Scientist: The target is an anti-sigma factor antagonist from Micromonosporaceae, possibly a single domain of it, and the binder is a nanobody.

Target sequence: MTSINGRWSHRICRDGATATVALSGELDMTADPALTALLTAELDHPGTEEVRADLHAVTFIDSWTISTLVRTYRAAHAGGRRFVVTQPHGHVRRVLDVAGVLATLTAPPA

Starting nanobody: QVQLQESGGGLVQAGGSLRLSCAASGITISNLLMAWYRQTPGKQRERIAIILGEGLRFYVDSVKGRFTISRDDAKNTMYLQMNSLIPEDTAVYYCNLVGFLPRGIDDFWGRGTQVTVSS

The predicted pose of the binder on its target:
């Protein structure tokens, strides 16, 4: 599904108790509240134990979107679910690393 | 032009408290990634606390439970409340703001403020 402004899109694949949200394009504050609502809906989907935000096709992320990912991570783990970021690369991986959240967001479940 | 100015450092006895401030100009700090670092002579600068977005906070183990990072958006100022200070907290404390741009990452730093904890 392409966002209202065309800067980003998403696809959802479900496999058992894991939902993967494949994100594409540029993620900044204009992606909210749609991005928050999307991730929350997948976490709350019956039978879901883990949501993966796949950033393979994401080319840009800002501090607002990083905050959204961190808030989603905390909410998931508080509710007994897992939230994991997968396949950050290039600039996006570097940004998450500089922000100090890369290890936390990409960590396998304990 | 982005400028960060730390204040609130000084000499304090062990067990005491200090509150550091980092006033920002040239940029609105709400929702941005900001951090406190500290550096002792002969060591690399250490990140000790970060604040991100709507008040998500992370701390290194050595300061957890004693230090609190916070932000006042109306004053465009970040704070570090330091309680139960020990001599090992003696360092120069730096304010850091990280800007994320399509072309890369900009780091902005204050000049630092000295904190000295005596026995």
């Amino acid at each position: 599904m392409t966002s209202i402004n065309g800067r980003w899109s998403h696809r959802i694949c479900r496999d058992g108790a894991t939902a993967t949200v494949a994100l594409s394009g540029e993620l900044d504050m204009t992606a909210d509240p749609a991005l928050t609502a999307l991730l929350t809906a997948e976490l709350d989907h019956p039978g879901t134990e883990e949501v993966r935000a796949d950033l393979h096709a994401v080319t840009f992320i800002d501090s607002w979107t990083i905050s959204t990912l961190v808030r989603t991570y905390r909410a998931a783990h508080a509710g007994g679910r897992r939230f994991v970021v997968t396949q950050p690369h290039g600039h996006v991986r570097r940004v998450l690393d500089v922000a100090g959240v890369l290890a936390t967001l990409t960590a396998p479940p304990a | 032009q982005v400028q960060l100015q730390e204040s609130g450092g000084g000499l304090v006895q062990a067990g005491g408290s200090l509150r550091l401030s980092c006033a920002a100009s040239g940029i609105t700090i709400s929702n941005l990634l900001m951090a406190w670092y500290r550096q002792t002579p002969g060591k690399q600068r250490e990140r000790i606390a970060i604040i991100l977005g709507e008040g998500l906070r992370f701390y290194v183990d050595s300061v957890k439970g004693r230090f609190t990072i916070s932000r006042d958006d109306a004053k465009n100022t970040m704070y570090l409340q330091m309680n139960s200070l020990i001599p090992e907290d003696t360092a120069v404390y730096y304010c850091n703001l990280v800007g994320f741009l399509p072309r890369g990452i900009d780091d902005f730093w204050g000049r630092g403020t000295q904190v000295t904890v005596s026995s």

What is the site like?

Colleague: It is mostly helical. One stretch of the target runs from Ser63 to Arg74, another from His91 to Val101, and a loop contributes Phe60 and Asp62. Hydrophobic residues such as Ile66, Val95 and Ala99 share the surface with several arginines. Numbering is sequential along each chain, with no antibody scheme. The structures are predicted, and every binding outcome is computed from their interfaces rather than measured.

Scientist: The starting nanobody is our template, the design each round is compared with. What comes of Leu33Ile in CDR1 together with Ile50Thr in CDR2?

Colleague: The pair ranks about level, so the template stays. Ile33 keeps leucine's contact with target Ala99 and adds Ser63, while Thr50 hydrogen-bonds to the backbone of Ala99, which isoleucine only grazed. Other polar contacts form, but binder Asn31 leaves target Trp64, binder Phe100 leaves Ile66, and binder Leu101 loses its backbone bond to His91. Gains and losses may cancel.

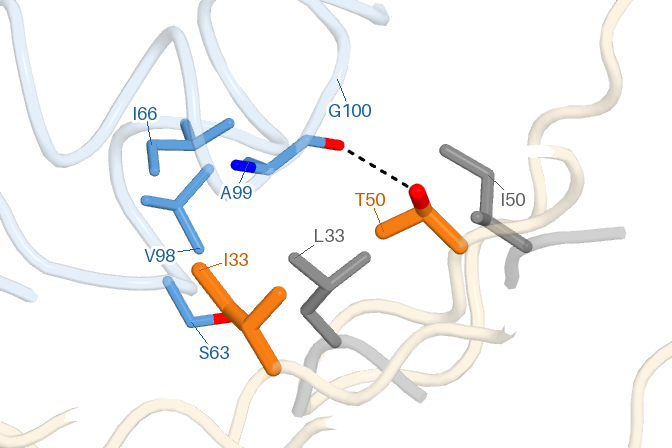
Leu33Ile and Ile50Thr near target Ser63, Ile66 and Ala99, with old side chains gray, new ones orange and target residues blue. The close-ups each come from a single predicted structure, whose polar contacts are dashed; the text goes by what most predictions agree on, which may be fewer bonds.

Scientist: What about Leu56Gln, in CDR2?

Colleague: It ranks lower. Leucine rests against target Val70, Arg71 and Arg74, and with glutamine the complex has no reliable pose. Arginine has a hydrocarbon stem beneath its charged tip, so this patch probably suits a nonpolar side chain better than an amide.

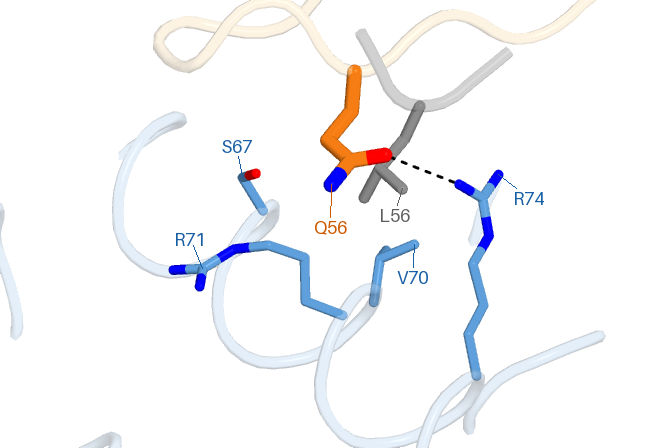
Leu56Gln beside target Val70, Arg71 and Arg74.

Scientist: And Pro102Tyr, in CDR3?

Colleague: That mutation is predicted to weaken binding. Proline lies against target Phe60, whereas the tyrosine variant cannot be placed with confidence. An aromatic partner for Phe60 sounds attractive, but the larger ring may not fit this part of the loop.

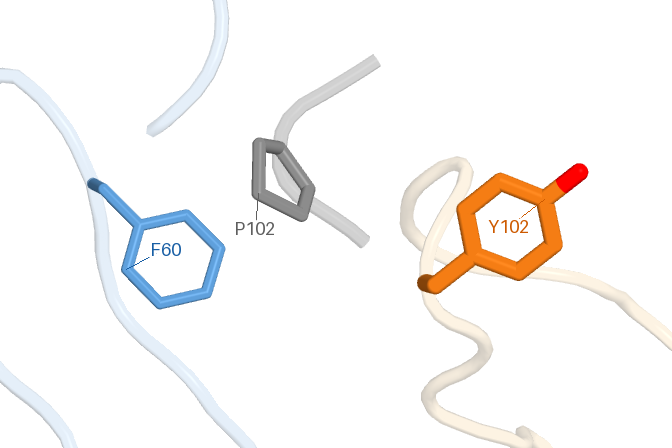
Pro102Tyr near target Phe60, with the variant laid onto the earlier design's pose.

Scientist: How does Glu54Asp fare in CDR2?

Colleague: It ranks far higher and becomes the template. Glutamate only brushed target Trp64 and Arg71. Aspartate packs against Trp64 and Ser67, hydrogen-bonds to Ser67 and forms a salt bridge with Arg71. Next door, the backbone of binder Gly53 gains a hydrogen bond to target Ser63. The charge is unchanged, so the benefit likely comes from holding it on a shorter, less flexible side chain.

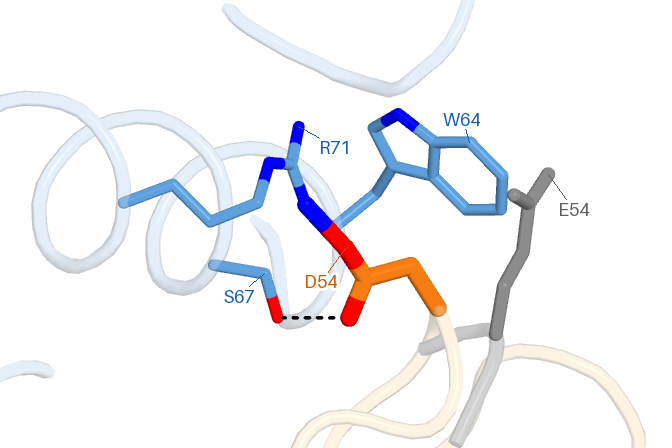
Glu54Asp with target Trp64, Ser67 and Arg71, the old binder laid onto the new pose.

Scientist: Suppose we combine Leu33Thr in CDR1 with Phe100Val in CDR3.

Colleague: Predicted binding weakens sharply. In the template, Leu33 touches target Ala99, and Phe100 spans target Asp62, Ser63, Ile66, Val95 and Val98. The variant has no trustworthy pose. Both mutations shrink a hydrophobic side chain, but this round cannot divide the blame.

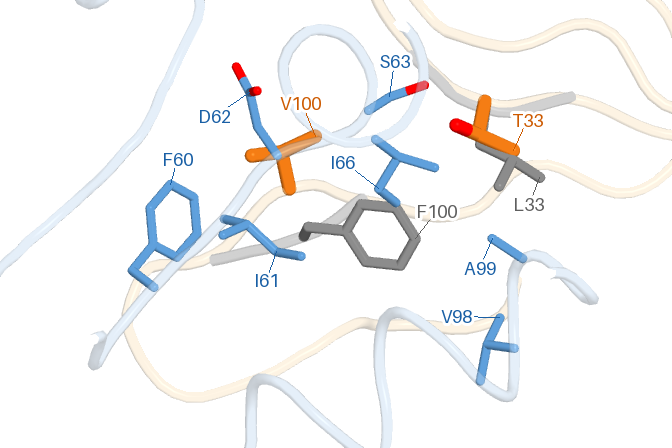
Leu33Thr and Phe100Val near target Asp62, Ser63, Ile66 and Ala99, with the variant laid onto the earlier design's pose.

Scientist: What does Phe58Lys do in CDR2?

Colleague: The design ranks much lower. Phenylalanine covers target Val70, Arg74 and Val101, and with lysine no convincing arrangement emerges. A positive charge beside Arg74 and these valines is a plausible cause, perhaps compounded by losing the ring.

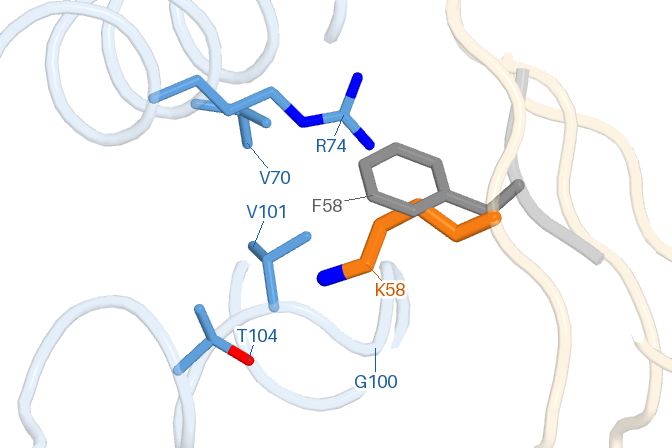
Phe58Lys near target Val70, Arg74 and Val101.

Scientist: Take Ile50Tyr in CDR2 with Pro102Ala in CDR3.

Colleague: The rank is essentially unchanged, and neither is kept. Tyr50 hydrogen-bonds to the backbone of target Ala99, where isoleucine made only glancing contact. Ala102 merely skims target Phe60 and His91, giving up proline's packing on Phe60. The effects might offset each other, or both might be small.

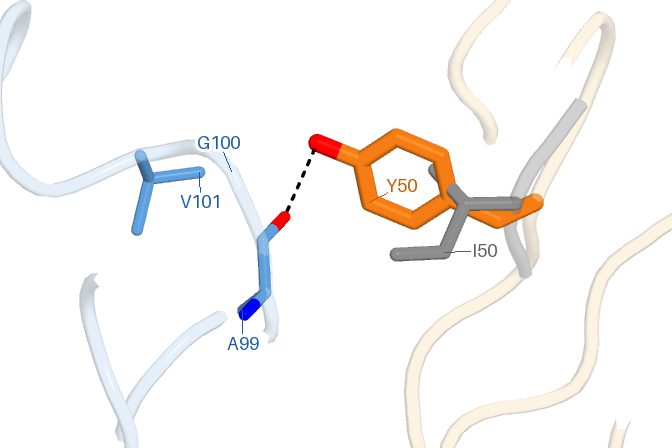
Ile50Tyr beside target Ala99, Gly100 and Val101.

Scientist: Where does Gly53Ile, in CDR2, leave us?

Colleague: Much lower in rank. Glycine's backbone bonds to target Ser63, and the isoleucine variant has no dependable pose. Glycine allows close approach and unusual backbone angles, and a bulky branched residue could prevent either.

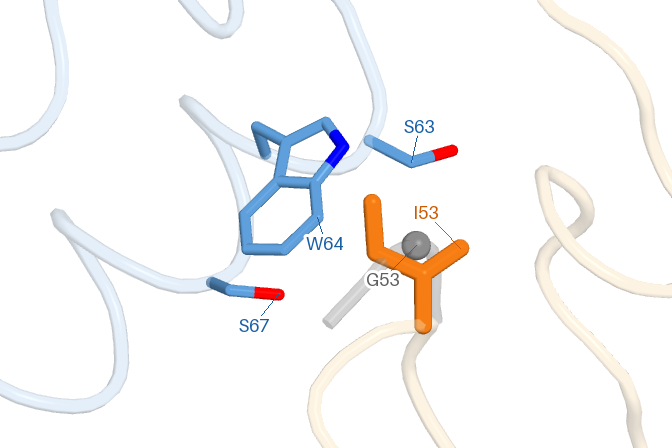
Gly53Ile near target Ser63, Trp64 and Ser67.

Scientist: Back in CDR3, what about Pro102Ile?

Colleague: It is predicted to weaken binding greatly. Isoleucine still packs against target Phe60, and binder Arg103 joins it there. However, binder Phe100 loses target Ser63 and Ile66, and binder Leu101 loses its backbone bond to His91. With tyrosine also ranking lower and alanine tolerated in a pair, I infer that extra bulk here unsettles the loop.

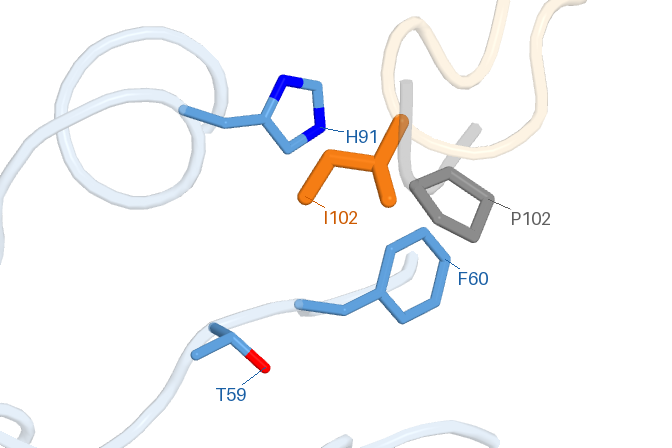
Pro102Ile with target Thr59, Phe60 and His91.

Scientist: And Phe100Arg in the same loop?

Colleague: That ranks far below the template. The ring's contacts, from target Asp62 across to Val98, give way to an uncertain pose. Although Asp62 offers an opposite charge, the neighbouring Ile66 and Val95 probably make this a poor home for arginine.

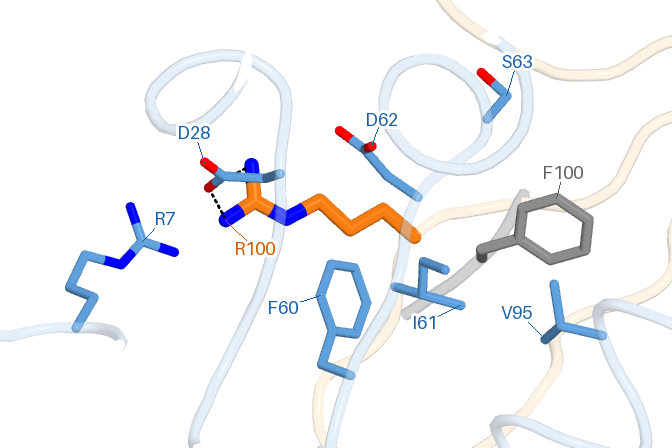
Phe100Arg among target Phe60, Asp62, Ser63 and Val95.

Scientist: What happens with Phe100Val alone?

Colleague: Again, predicted binding weakens steeply, and no credible pose emerges. Valine is hydrophobic but presumably too short to span target Ser63, Ile66 and Val95 as phenylalanine does. This mutation could account for the earlier paired result by itself, leaving the effect of Leu33Thr unknown.

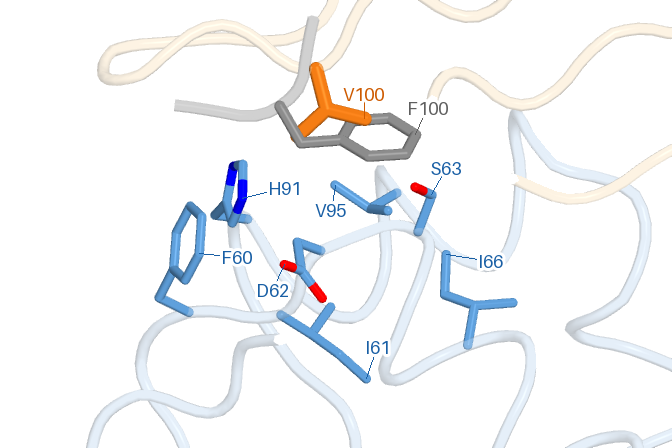
Phe100Val near target Asp62, Ser63, Ile66 and Val95.

Scientist: How do Leu52Tyr and Phe58Asn do together in CDR2?

Colleague: They rank higher, and both enter the template. Leu52 lay against target Ser67, whereas Tyr52 packs on Ile66 and Val101 and hydrogen-bonds to the backbone of Ala99. Asn58 only grazes target Arg74, giving up phenylalanine's packing there and on Val70 and Val101. Tyrosine's ring and hydroxyl may compensate, but neither mutation is tested alone. A ring at 58 is evidently dispensable in this combination, which fits charge being lysine's problem.

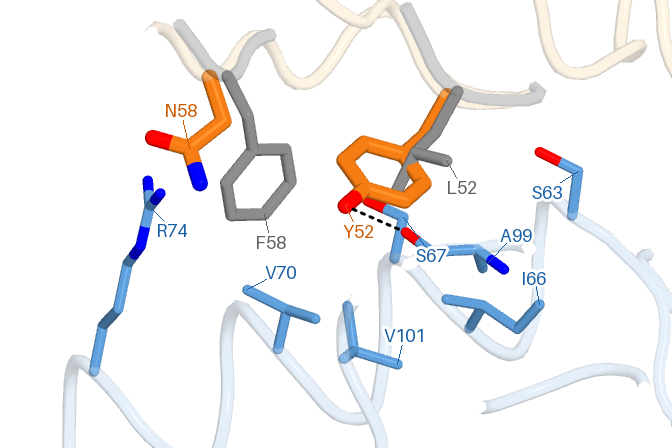
Leu52Tyr and Phe58Asn with target Ile66, Ser67, Arg74, Ala99 and Val101.

Scientist: What is the result of Arg103Gly, in CDR3?

Colleague: A large fall in rank. Arginine has only slight contact with target His91, and glycine has no lasting contact with the target, so the contacts don't explain the size of the drop. Glycine might make the loop too flexible.

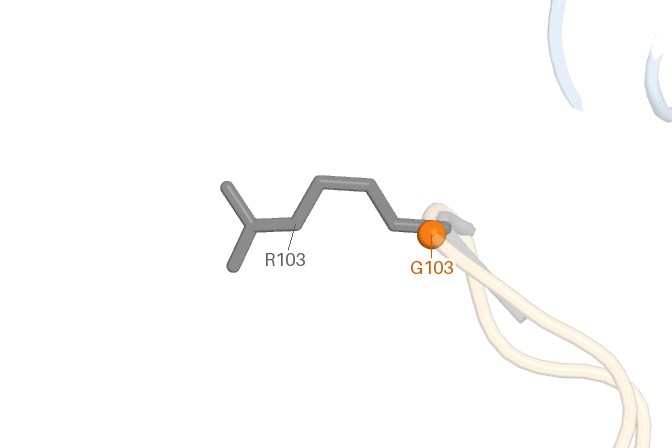
Arg103Gly, with no target residue close enough to be drawn.

Scientist: And Gly99Asn, also in the binder's CDR3?

Colleague: This one is predicted to strengthen binding, and the template takes it on. Neither glycine nor asparagine touches the target consistently, so direct contacts offer no explanation. Asparagine could steady the loop just before binder Phe100, though that is conjecture.

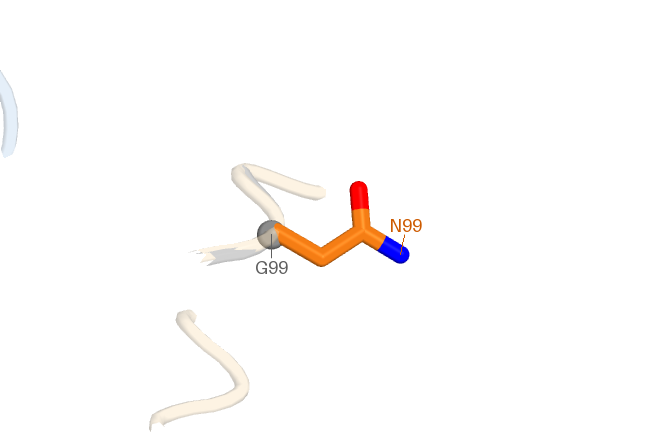
Gly99Asn, with no target residue near enough to show.

Scientist: Does Arg57Thr in CDR2 change anything?

Colleague: The rank hardly moves, so arginine stays. It barely reaches target Arg74, while the threonine variant bonds to that residue through its backbone. Binder Pro102 also gains a backbone bond to target His91. Extra hydrogen bonds need not help, possibly because they replace bonds to water.

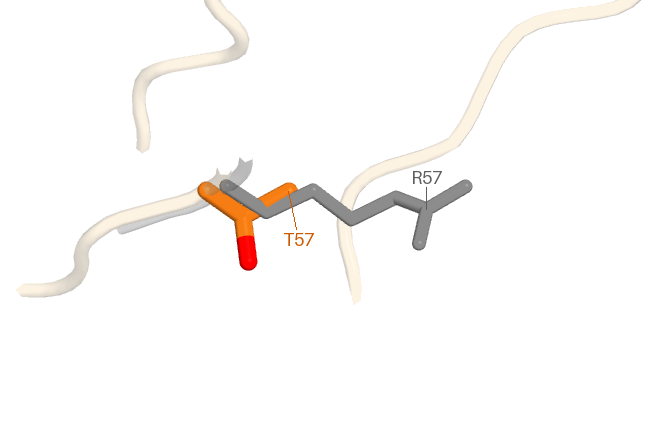
Arg57Thr, with no target residue within drawing range.

Scientist: What about Phe100Leu in CDR3?

Colleague: Leucine ranks lower. It keeps target Asp62, Ser63 and Val95 but loses phenylalanine's contacts with Ile66, Val98 and Ala99. Binder Val98 now meets target Val98, and binder Pro102 bonds to His91, apparently without making up the difference. Leucine seems to fill only part of the space.

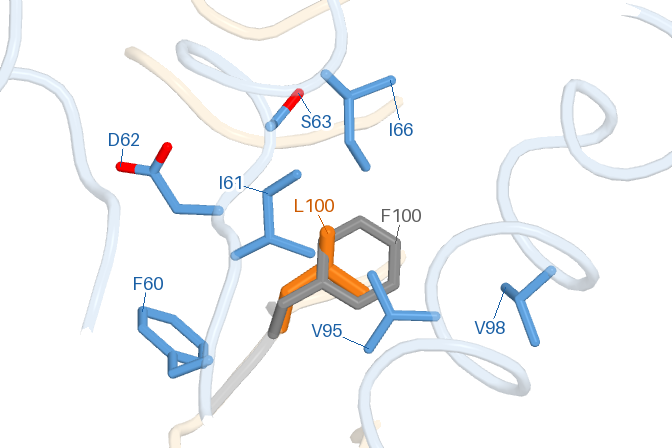
Phe100Leu among target Asp62, Ser63, Ile66, Val95 and Val98.

Scientist: And Phe100Trp?

Colleague: Binding is predicted to weaken substantially. Tryptophan keeps most of phenylalanine's partners, adding target Phe60 and losing Val98. Binder residues 50, 52 and 57 pick up contacts, but binder Asn31 loses target Met29 and Trp64, and Tyr52 loses its hydrogen bond to target Ala99. The bigger ring probably shifts how the whole nanobody sits.

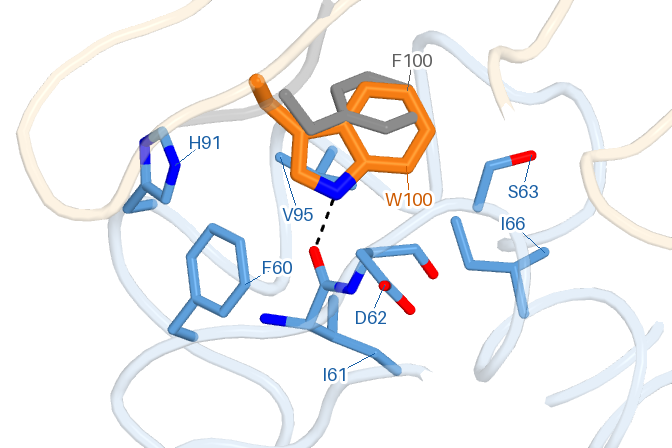
Phe100Trp among target Phe60, Asp62, Ser63, Ile66 and Val95.

Scientist: That is the last round. Which design comes out best?

Colleague: The template carrying Leu52Tyr, Glu54Asp, Phe58Asn and Gly99Asn. It ranks far higher than the starting nanobody, and its interface is predicted with confidence.

Final sequence: QVQLQESGGGLVQAGGSLRLSCAASGITISNLLMAWYRQTPGKQRERIAIIYGDGLRNYVDSVKGRFTISRDDAKNTMYLQMNSLIPEDTAVYYCNLVNFLPRGIDDFWGRGTQVTVSS

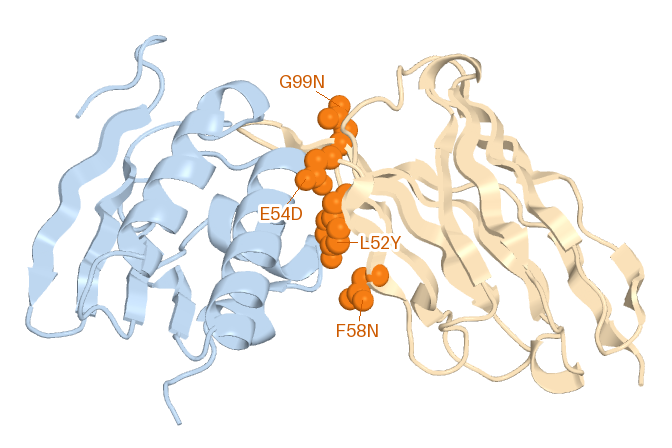
The whole final complex, with the target pale blue, the binder pale orange and side chains that differ from the start as orange spheres.

Scientist: So what does this target want from a binder?

Colleague: In CDR3, the predictions favor phenylalanine at 100, against target Ile66, Val95 and their neighbours. The smaller, larger and charged replacements tried all rank lower. They also favor compact Pro102 against target Phe60, along with Asn99 and Arg103, whose roles may be indirect.

In CDR2, they favor glycine at 53 beside target Ser63, a short acid at 54 for Ser67 and Arg71, and nonpolar leucine at 56 over Val70. Tyr52, reaching target Ile66 and the Ala99 backbone, is favored in combination with Asn58.

Further modelled support comes from binder Asn31 on target Met29 and Trp64, Leu33 on Ala99, and Ile105 on His91, Arg94 and Val95. Binder Leu101 hydrogen-bonds to target His91, and framework Arg47 to the backbone of target Val98 and Ala99.

The predictions argue against bulk at binder positions 53 and 102, glutamine at 56, lysine at 58 and glycine at 103. Overall, they favor side chains sized to their space, and new contacts that leave the existing ones in place.